Biochemist: The target is HmoB, a bacterial heme-degrading monooxygenase, and the binder is an antibody Fv.

The target sequence is: MFVTMNRIPVAPEYVQRFEETFRQRARLVDRRPGFVRNLVLRPANPAEEPYVVMTFWESEAHFQDWVNSPGFKEGHAKSSTLPREAFRGPNRLETFEAITDSAQTEH

The starting design is: VH: QVQLVQSGAEVKKPGASVKVSCKASGYTFTSYFMHWVRQAPGQGLEWMGRINPRSGEAKYAPRLQDRVTMTRDTSTSTVYMELSSLRSEDTAVYYCARLSFYFSNYWGQGTTVTVSS VL: DVVMTQSPLSLPVTLGQPASISCKSSQSLYYSDGVYFLNWFQQRPGQSPRRLIYWATRRDSGVPDRFSGSGSGTDFTLKISRVEAEDVGVYYCMQSSVLPYTFGQGTRLEIK

Predicted starting complex, target first:
């Protein structure tokens, strides 16, 4: 299981607009090969903590293939984006390989 | 420890084919693309293609796609690169490499292929 | 194909002095804020390549902190703050944004 976490520091004034944007966007990735799940996590205190977009993939190769696809580049570049002031700073993308998975008994 | 161990040096005549192997160990073989990169003597690096070891699906550099085939054997954690219709300009060191976006990259030791008439 | 252009192609440097290598791409390598699909590799004489930098600015594990990457969009730089004897070799940039992956021509770093 390969997991990405994109930490998005949203300005408090824009949290409602941010959440609406991502409810619609989250539905666009669910048909990709190797896609498992996507979660958009609201922090308890948006003024101090970022939103986290978590995406679960069967493998790093599946994620790499998605990112390198022509459709990803075009869609990502054309995505409706909030103005610069909607963010308190840059996004921070982190990636993980799961060492345990309670939903798996063998693999 | 991650290791990528390649097959030995090859000498071929123009028009022949070569098949280079790359045996992986120390990680989940089916979770990462295996890439092939070559380097002609005194020249830079050229990406040849990559294979998904889980599905066996591969994508190749357009300049080579008519002549290159990549396969794998999941039971031995081994990837193969076959280059056909060899020419003298195919003389190079051929590397397999696990090229992740974020995780550590690993390279095989290289396989020298010499094409001489 | 994305063309990657390095300069200089030959870089003689005095030990202990800084070095700087430029890499320019024919199109943007942007993924998101702070993330560009630009990698830097080192190839020491007689060895396989080794990644130094990924995402334009992130050092790979075990890479000394005298190596740093910077840049954005299409214009990227690898810097070595104090060149050591072990830094001799050829340096390549590579884009991993679109297939086929493409390398710069290489920069040969030598000690004067």
């Amino acid at each position: 299981m390969f997991v990405t976490m994109n930490r998005i520091p949203v300005a408090p004034e824009y949290v409602q607009r941010f959440e609406e944007t991502f409810r619609q966007r989250a539905r666009l990735v669910d048909r990709r090969p190797g896609f498992v799940r996507n979660l958009v996590l609201r922090p308890a205190n948006p003024a101090e903590e970022p939103y986290v977009v978590m995406t679960f993939w069967e493998s790093e190769a599946h994620f790499q293939d998605w990112v390198n696809s022509p459709g990803f580049k075009e869609g990502h570049a054309k995505s409706s984006t909030l103005p610069r002031e909607a963010f308190r700073g840059p996004n921070r993308l982190e990636t993980f390989e799961a060492i345990t998975d309670s939903a798996q008994t063998e693999h | 420890q991650v290791q990528l161990v390649q097959s030995g040096a090859e000498v071929k005549k123009p028009g022949a084919s070569v098949k280079v192997s790359c045996k992986a160990s120390g990680y989940t073989f089916t979770s990462y693309f295996m890439h092939w990169v070559r380097q002609a003597p005194g020249q830079g690096l050229e990406w040849m293609g990559r294979i998904n070891p889980r599905s066996g699906e591969a994508k190749y550099a357009p300049r080579l796609q008519d002549r290159v085939t990549m396969t794998r054997d999941t039971s031995t954690s081994t990837v193969y690169m076959e280059l056909s219709s060899l020419r003298s300009e195919d003389t190079a060191v051929y590397y397999c490499a696990r090229l992740s976006f974020y995780f550590s990259n690993y390279w095989g030791q290289g396989t020298t292929v010499t094409v001489s008439s | 194909d994305v063309v990657m252009t390095q300069s200089p192609l030959s870089l003689p440097v005095t030990l202990g002095q800084p070095a700087s290598i430029s890499c320019k791409s024919s199109q943007s390598l942007y993924y998101s804020d702070g993330v560009y699909f630009l990698n830097w590799f080192q190839q020491r004489p007689g060895q396989s390549p080794r990644r130094l930098i990924y995402w334009a600015t992130r050092r790979d594990s075990g890479v000394p902190d005298r190596f740093s990457g910077s840049g954005s969009g299409t214009d990227f730089t690898l810097k070595i703050s104090r060149v050591e004897a072990e830094d001799v070799g050829v340096y390549y940039c590579m884009q991993s944004s679109v297939l086929p992956y493409t390398f710069g021509q290489g920069t040969r770093l030598e000690i004067k």

Where does the antibody sit?

Structural biologist: Mainly on the helical stretch from E60 to K73, and on the neighbouring loop and strand from P90 to E97. Every structure and binding outcome here is computed, not measured. H: and L: mark the antibody's heavy and light chains, each numbered sequentially, while target residues have no prefix. Each candidate is built on, and compared with, the template, meaning the best design so far.

Biochemist: What does S to D at position L:96, in CDR-L3, do?

Structural biologist: Predicted binding is unchanged. Either residue hydrogen-bonds to N68 through its backbone, which may be why the side chain matters little. H:F101 loses its backbone hydrogen bond to E60 at no evident cost.

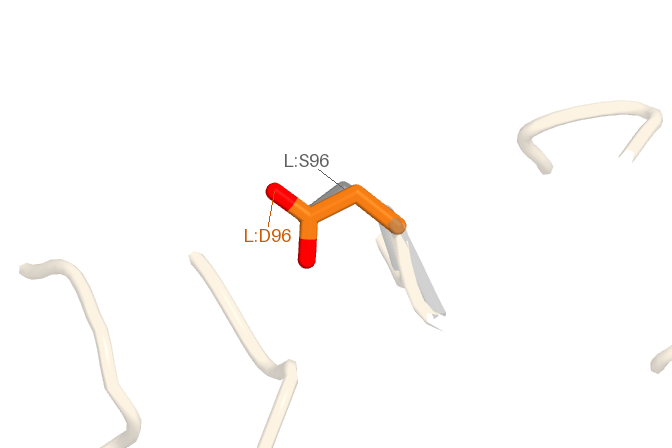
S to D at position L:96, with the old side chain gray and the new one orange; target residues, blue in close-ups, are too distant to appear. Throughout, dashed lines are the polar contacts of just the one model drawn; only those that persist from model to model count as bonds in the text.

Biochemist: And D to R at position L:33, in CDR-L1?

Structural biologist: This is a better predicted binder and becomes the template. Aspartate rests against P90, whereas arginine reaches F87 and pairs its backbone with that of N91. Nearby, L:S32 gains hydrogen bonds to N6 and N91, and L:V35 meets N91, so the longer side chain seems to settle the whole loop.

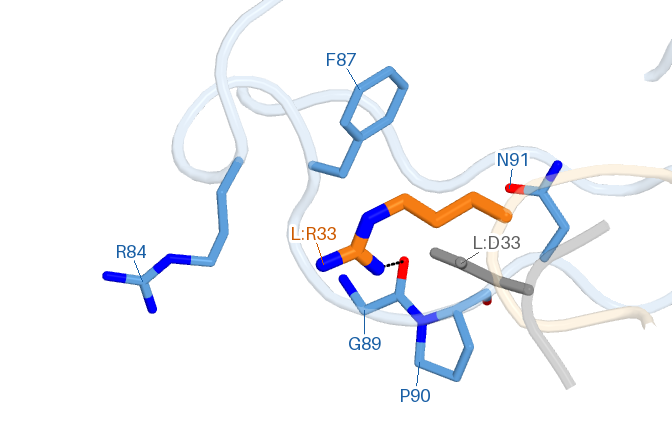
D to R at position L:33, with target residues F87, P90 and N91.

Biochemist: What about R to S at position L:33?

Structural biologist: Predicted binding is reduced, so arginine stays. Serine hydrogen-bonds to N6 and touches N91, but gives up F87 and the backbone pairing. L:S32 loses its bonds to N6 and N91, and L:Y31 its backbone bond to H76. Serine is probably too short to hold the loop in place.

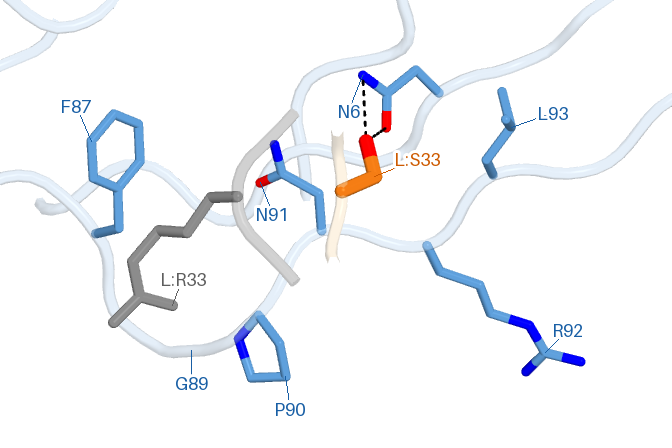
R to S at position L:33, with target residues N6, F87 and N91.

Biochemist: How does Y to S at position H:102, in CDR-H3, fare?

Structural biologist: Predicted binding is greatly improved, and the mutation is carried forward. Tyrosine lies against E94 and T95, while serine keeps the T95 contact and adds a hydrogen bond to it. Elsewhere, H:R54 meets H62 and L:Y101 loses its bond to Q64. A small hydroxyl side chain may fit this strand better than a bulky ring, though the contacts hardly explain so large a gain.

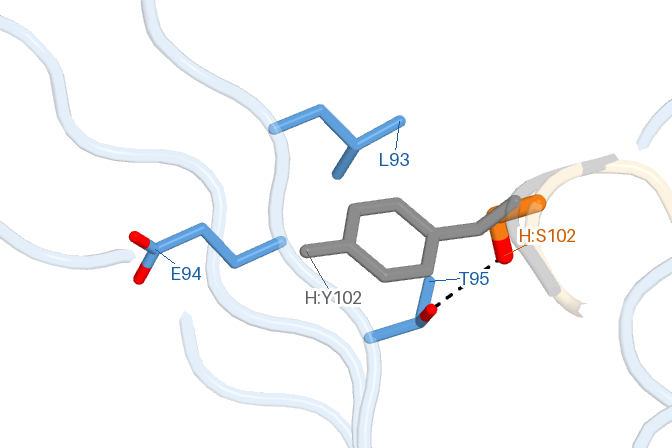
Y to S at position H:102, with target residues L93, E94 and T95.

Biochemist: Back in CDR-L3, what of S to N at position L:96?

Structural biologist: It is predicted to be neutral, and serine remains. As with aspartate, the backbone bond to N68 persists. L:Y101 regains its bond to Q64 without apparent benefit.

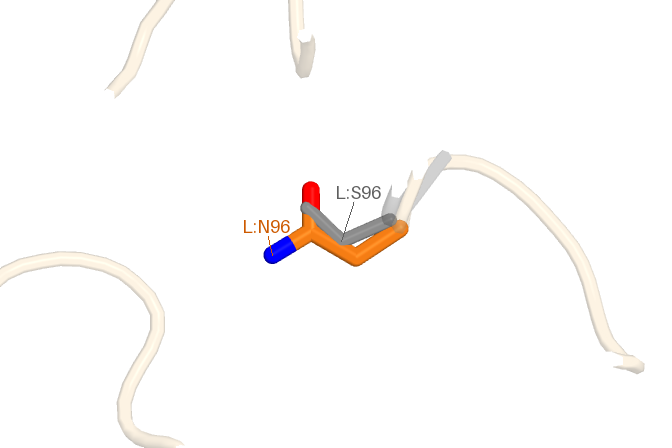
S to N at position L:96, with no target residue near enough to show.

Biochemist: And R to K at position H:54, in CDR-H2?

Structural biologist: That leaves predicted binding unchanged. Lysine preserves the salt bridge with E58 but no longer leans on H62, suggesting that this extra contact is dispensable. The template keeps arginine.

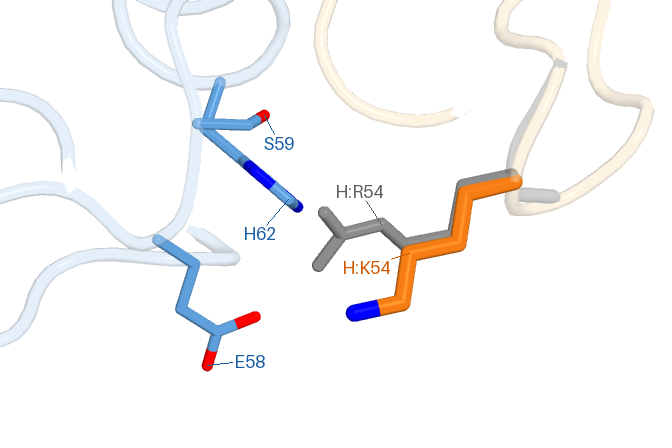
R to K at position H:54, with target residues E58, S59 and H62.

Biochemist: What happens with N to M at position H:52, in CDR-H2, together with S to L at position L:97, in CDR-L3?

Structural biologist: The pair is predicted to be beneficial, and both enter the template. Asparagine only grazes A61, while methionine nestles against A61 and H62. Leucine keeps the backbone bond to N68 and replaces serine's hydrogen bond to K73 with packing, as L:Q27 picks up a bond to that lysine. Added nonpolar contact plausibly helps, but neither mutation can be credited alone.

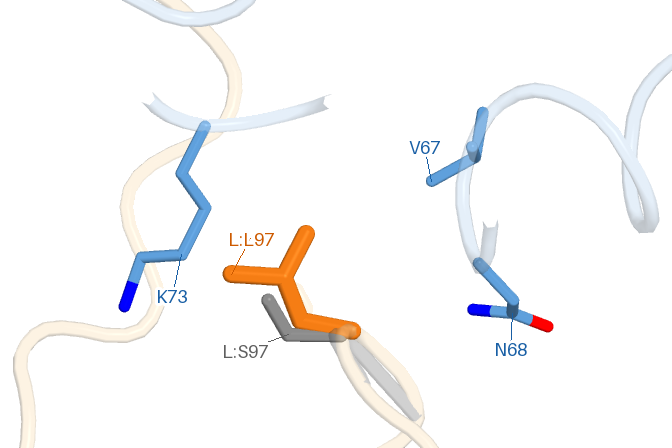
S to L at position L:97, with target residues V67, N68 and K73.

Biochemist: With that methionine nearby, how does R to K at position H:54 behave?

Structural biologist: Again it is predicted to be neutral and is not kept. The E58 salt bridge survives, the residue's contact with H62 goes, and H:M52 now also touches D65. Either positive side chain appears to serve.

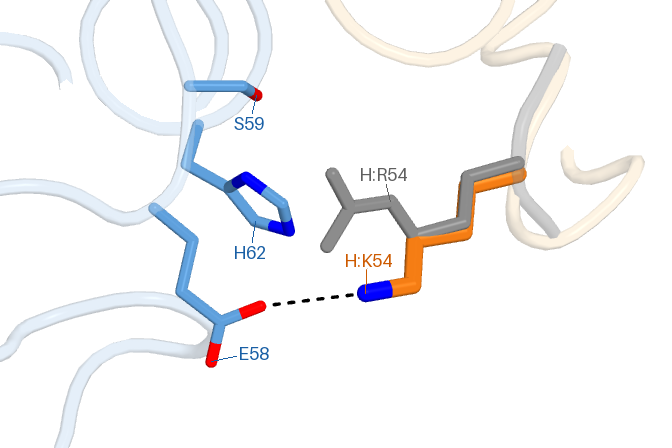
R to K at position H:54 in the updated template, with target residues E58, S59 and H62.

Biochemist: What about L to F at position L:97?

Structural biologist: It is neither a better nor a poorer predicted binder, so leucine stays. Phenylalanine retains N68 and K73 and extends to V67 and F72, while L:Y31 loses touch with F63. The gain and loss may cancel.

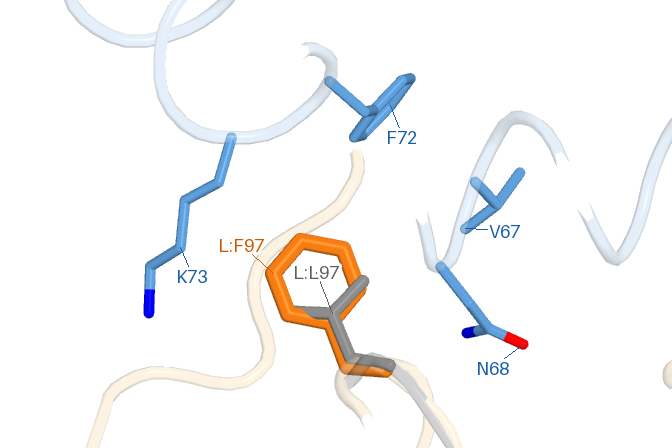
L to F at position L:97, with target residues V67, N68, F72 and K73.

Biochemist: And Y to R at position H:32, in CDR-H1?

Structural biologist: Predicted binding is unchanged, as is the template. Tyrosine lies against E60 and hydrogen-bonds to E97, and arginine forms salt bridges with both. However, H:S31 loses its backbone bonds to E60 and A61, and H:H35 its bond to Q64, which may offset the charge pairing.

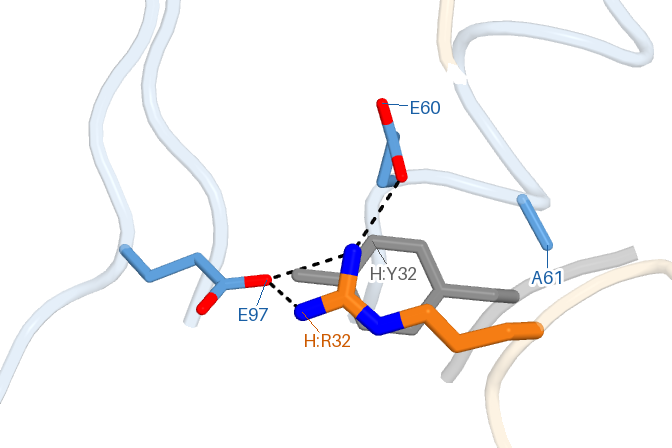
Y to R at position H:32, with target residues E60, A61 and E97.

Biochemist: In CDR-L1, what comes of Y to L at position L:30 plus R to E at position L:33?

Structural biologist: Together they are predicted to be neutral, and neither is adopted. L:30 is peripheral, skimming S79 as tyrosine and H76 as leucine. Glutamate reproduces arginine's contact with F87 and backbone pairing with N91 despite its opposite charge. That points to length over charge, although the accompanying mutation limits the inference.

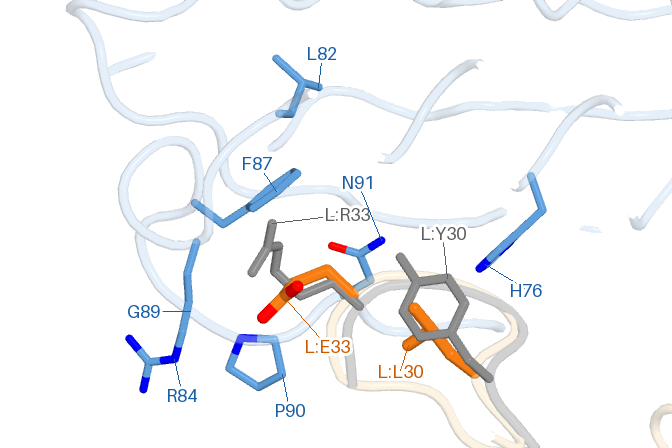
R to E at position L:33 and Y to L at position L:30, with target residues H76, F87 and N91.

Biochemist: How about S to H at position H:31, in CDR-H1?

Structural biologist: Predicted binding stays level, and serine is retained. Histidine adds a contact with S59, but the bonds to E60 and A61 run backbone to backbone and form with either residue.

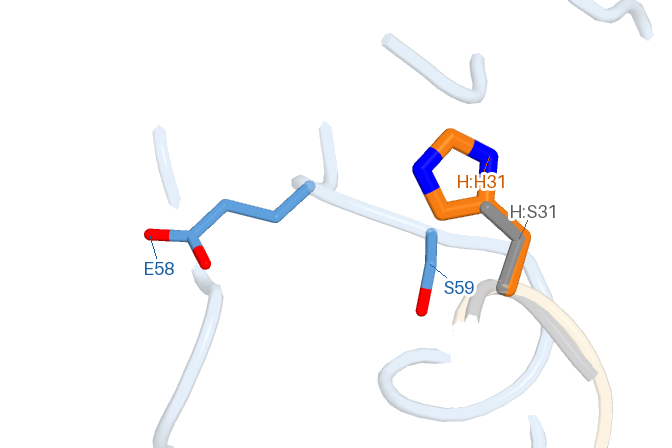
S to H at position H:31, with target residues E58 and S59.

Biochemist: And S to D at position L:32, in CDR-L1?

Structural biologist: The mutation is predicted to be neutral, so the template stands. Aspartate hydrogen-bonds to N6 and N91 as serine does, and either small polar group seems to suit these amides. Elsewhere, H:S102 regains packing with T95, while L:Q27 loses its bond to K73 and L:Y31 its contact with F63.

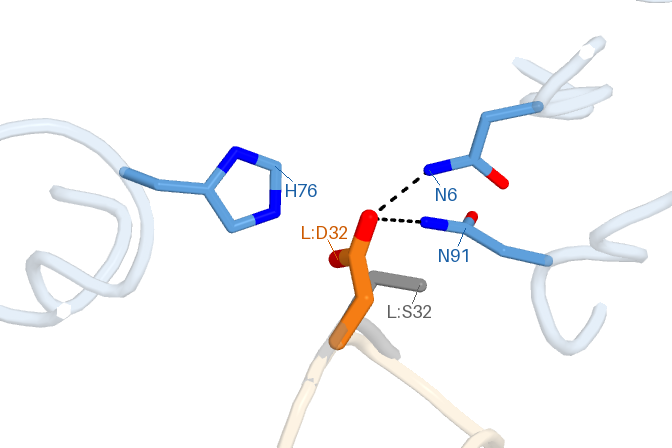
S to D at position L:32, with target residues N6, H76 and N91.

Biochemist: What about V to Q at position L:35, in CDR-L1, with W to Y at position L:55, in CDR-L2?

Structural biologist: This candidate is a poorer predicted binder and is set aside. Glutamine keeps valine's contacts with N91 and L93, bonds to their backbones and reaches R92. Tyrosine holds L93 but lacks tryptophan's contact with T95. The smaller ring, or the cost of burying a polar amide, may outweigh the new bonds, but the two cannot be separated.

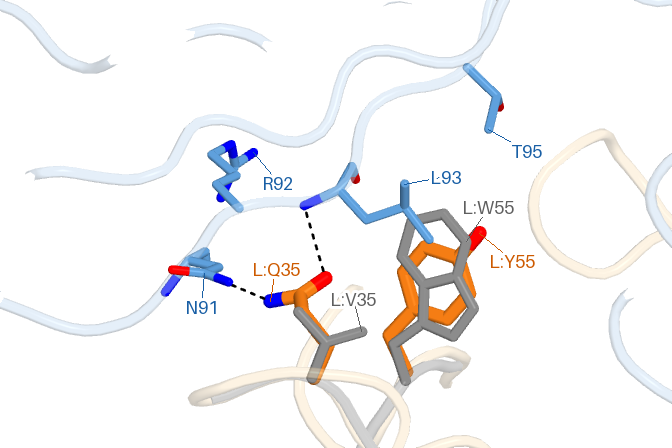
V to Q at position L:35 and W to Y at position L:55, with target residues N91, R92, L93 and T95.

Biochemist: And R to D at position L:33 with Y to H at position L:101, in CDR-L3?

Structural biologist: Predicted binding is reduced, and the template holds. Like serine, aspartate bonds to N6 and touches N91 but forfeits F87 and the backbone pairing. Histidine only brushes Q64 and N68, where tyrosine presses against N68 and hydrogen-bonds to it. Either loss could be responsible.

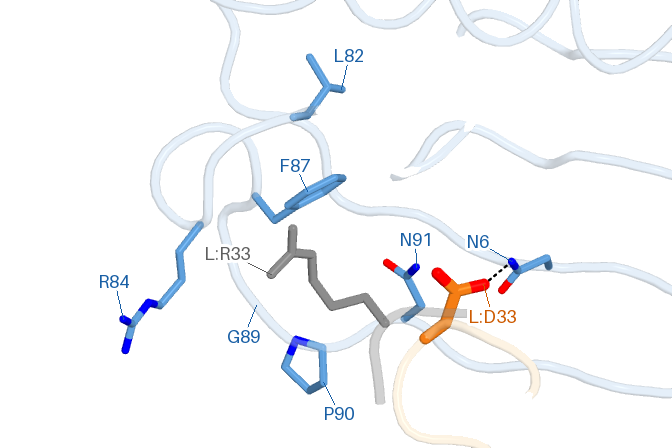
R to D at position L:33, with target residues N6, F87 and N91.

Biochemist: Which design is best overall?

Structural biologist: The one carrying L:R33, H:S102, H:M52 and L:L97. It is a far better predicted binder than the start, with a confidently modelled interface.

Its sequence is: VH: QVQLVQSGAEVKKPGASVKVSCKASGYTFTSYFMHWVRQAPGQGLEWMGRIMPRSGEAKYAPRLQDRVTMTRDTSTSTVYMELSSLRSEDTAVYYCARLSFSFSNYWGQGTTVTVSS VL: DVVMTQSPLSLPVTLGQPASISCKSSQSLYYSRGVYFLNWFQQRPGQSPRRLIYWATRRDSGVPDRFSGSGSGTDFTLKISRVEAEDVGVYYCMQSLVLPYTFGQGTRLEIK

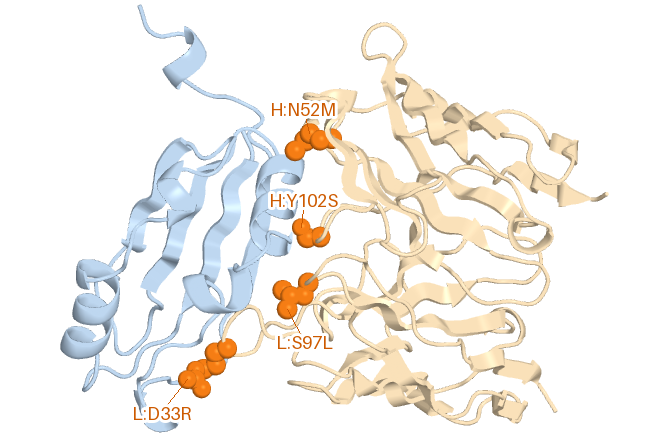
The final complex, with the target pale blue, the binder pale orange and side chains that differ from the start as orange spheres.

Biochemist: So what does this target want from a binder?

Structural biologist: The predictions favor aromatic residues, H:F101 and L:Y31, over F63 and V67, with H:F103 against F2 and F96. Polar partners surround them: H:S100 for E60, H:R50 for Q64, D65 and N68, and a positive side chain at H:54 for E58. Apart from H:54, those roles rest on modelled contacts alone.

Among the mutations, the predictions most strongly favor a small hydrogen-bonding residue at H:102 beside T95. They also favor a long side chain at L:33 that reaches F87 and, as a pair, hydrophobic residues at H:52 and L:97. Positions that bond through their backbone, such as H:31 and L:96, tolerate the substitutions tried.

They disfavor tyrosine at H:102 and short side chains at L:33. Less certainly, since those mutations come in pairs, they argue against a polar residue at L:35 and smaller rings at L:55 and L:101. Extra salt bridges or hydrogen bonds do not by themselves improve predicted binding when existing contacts are lost in exchange.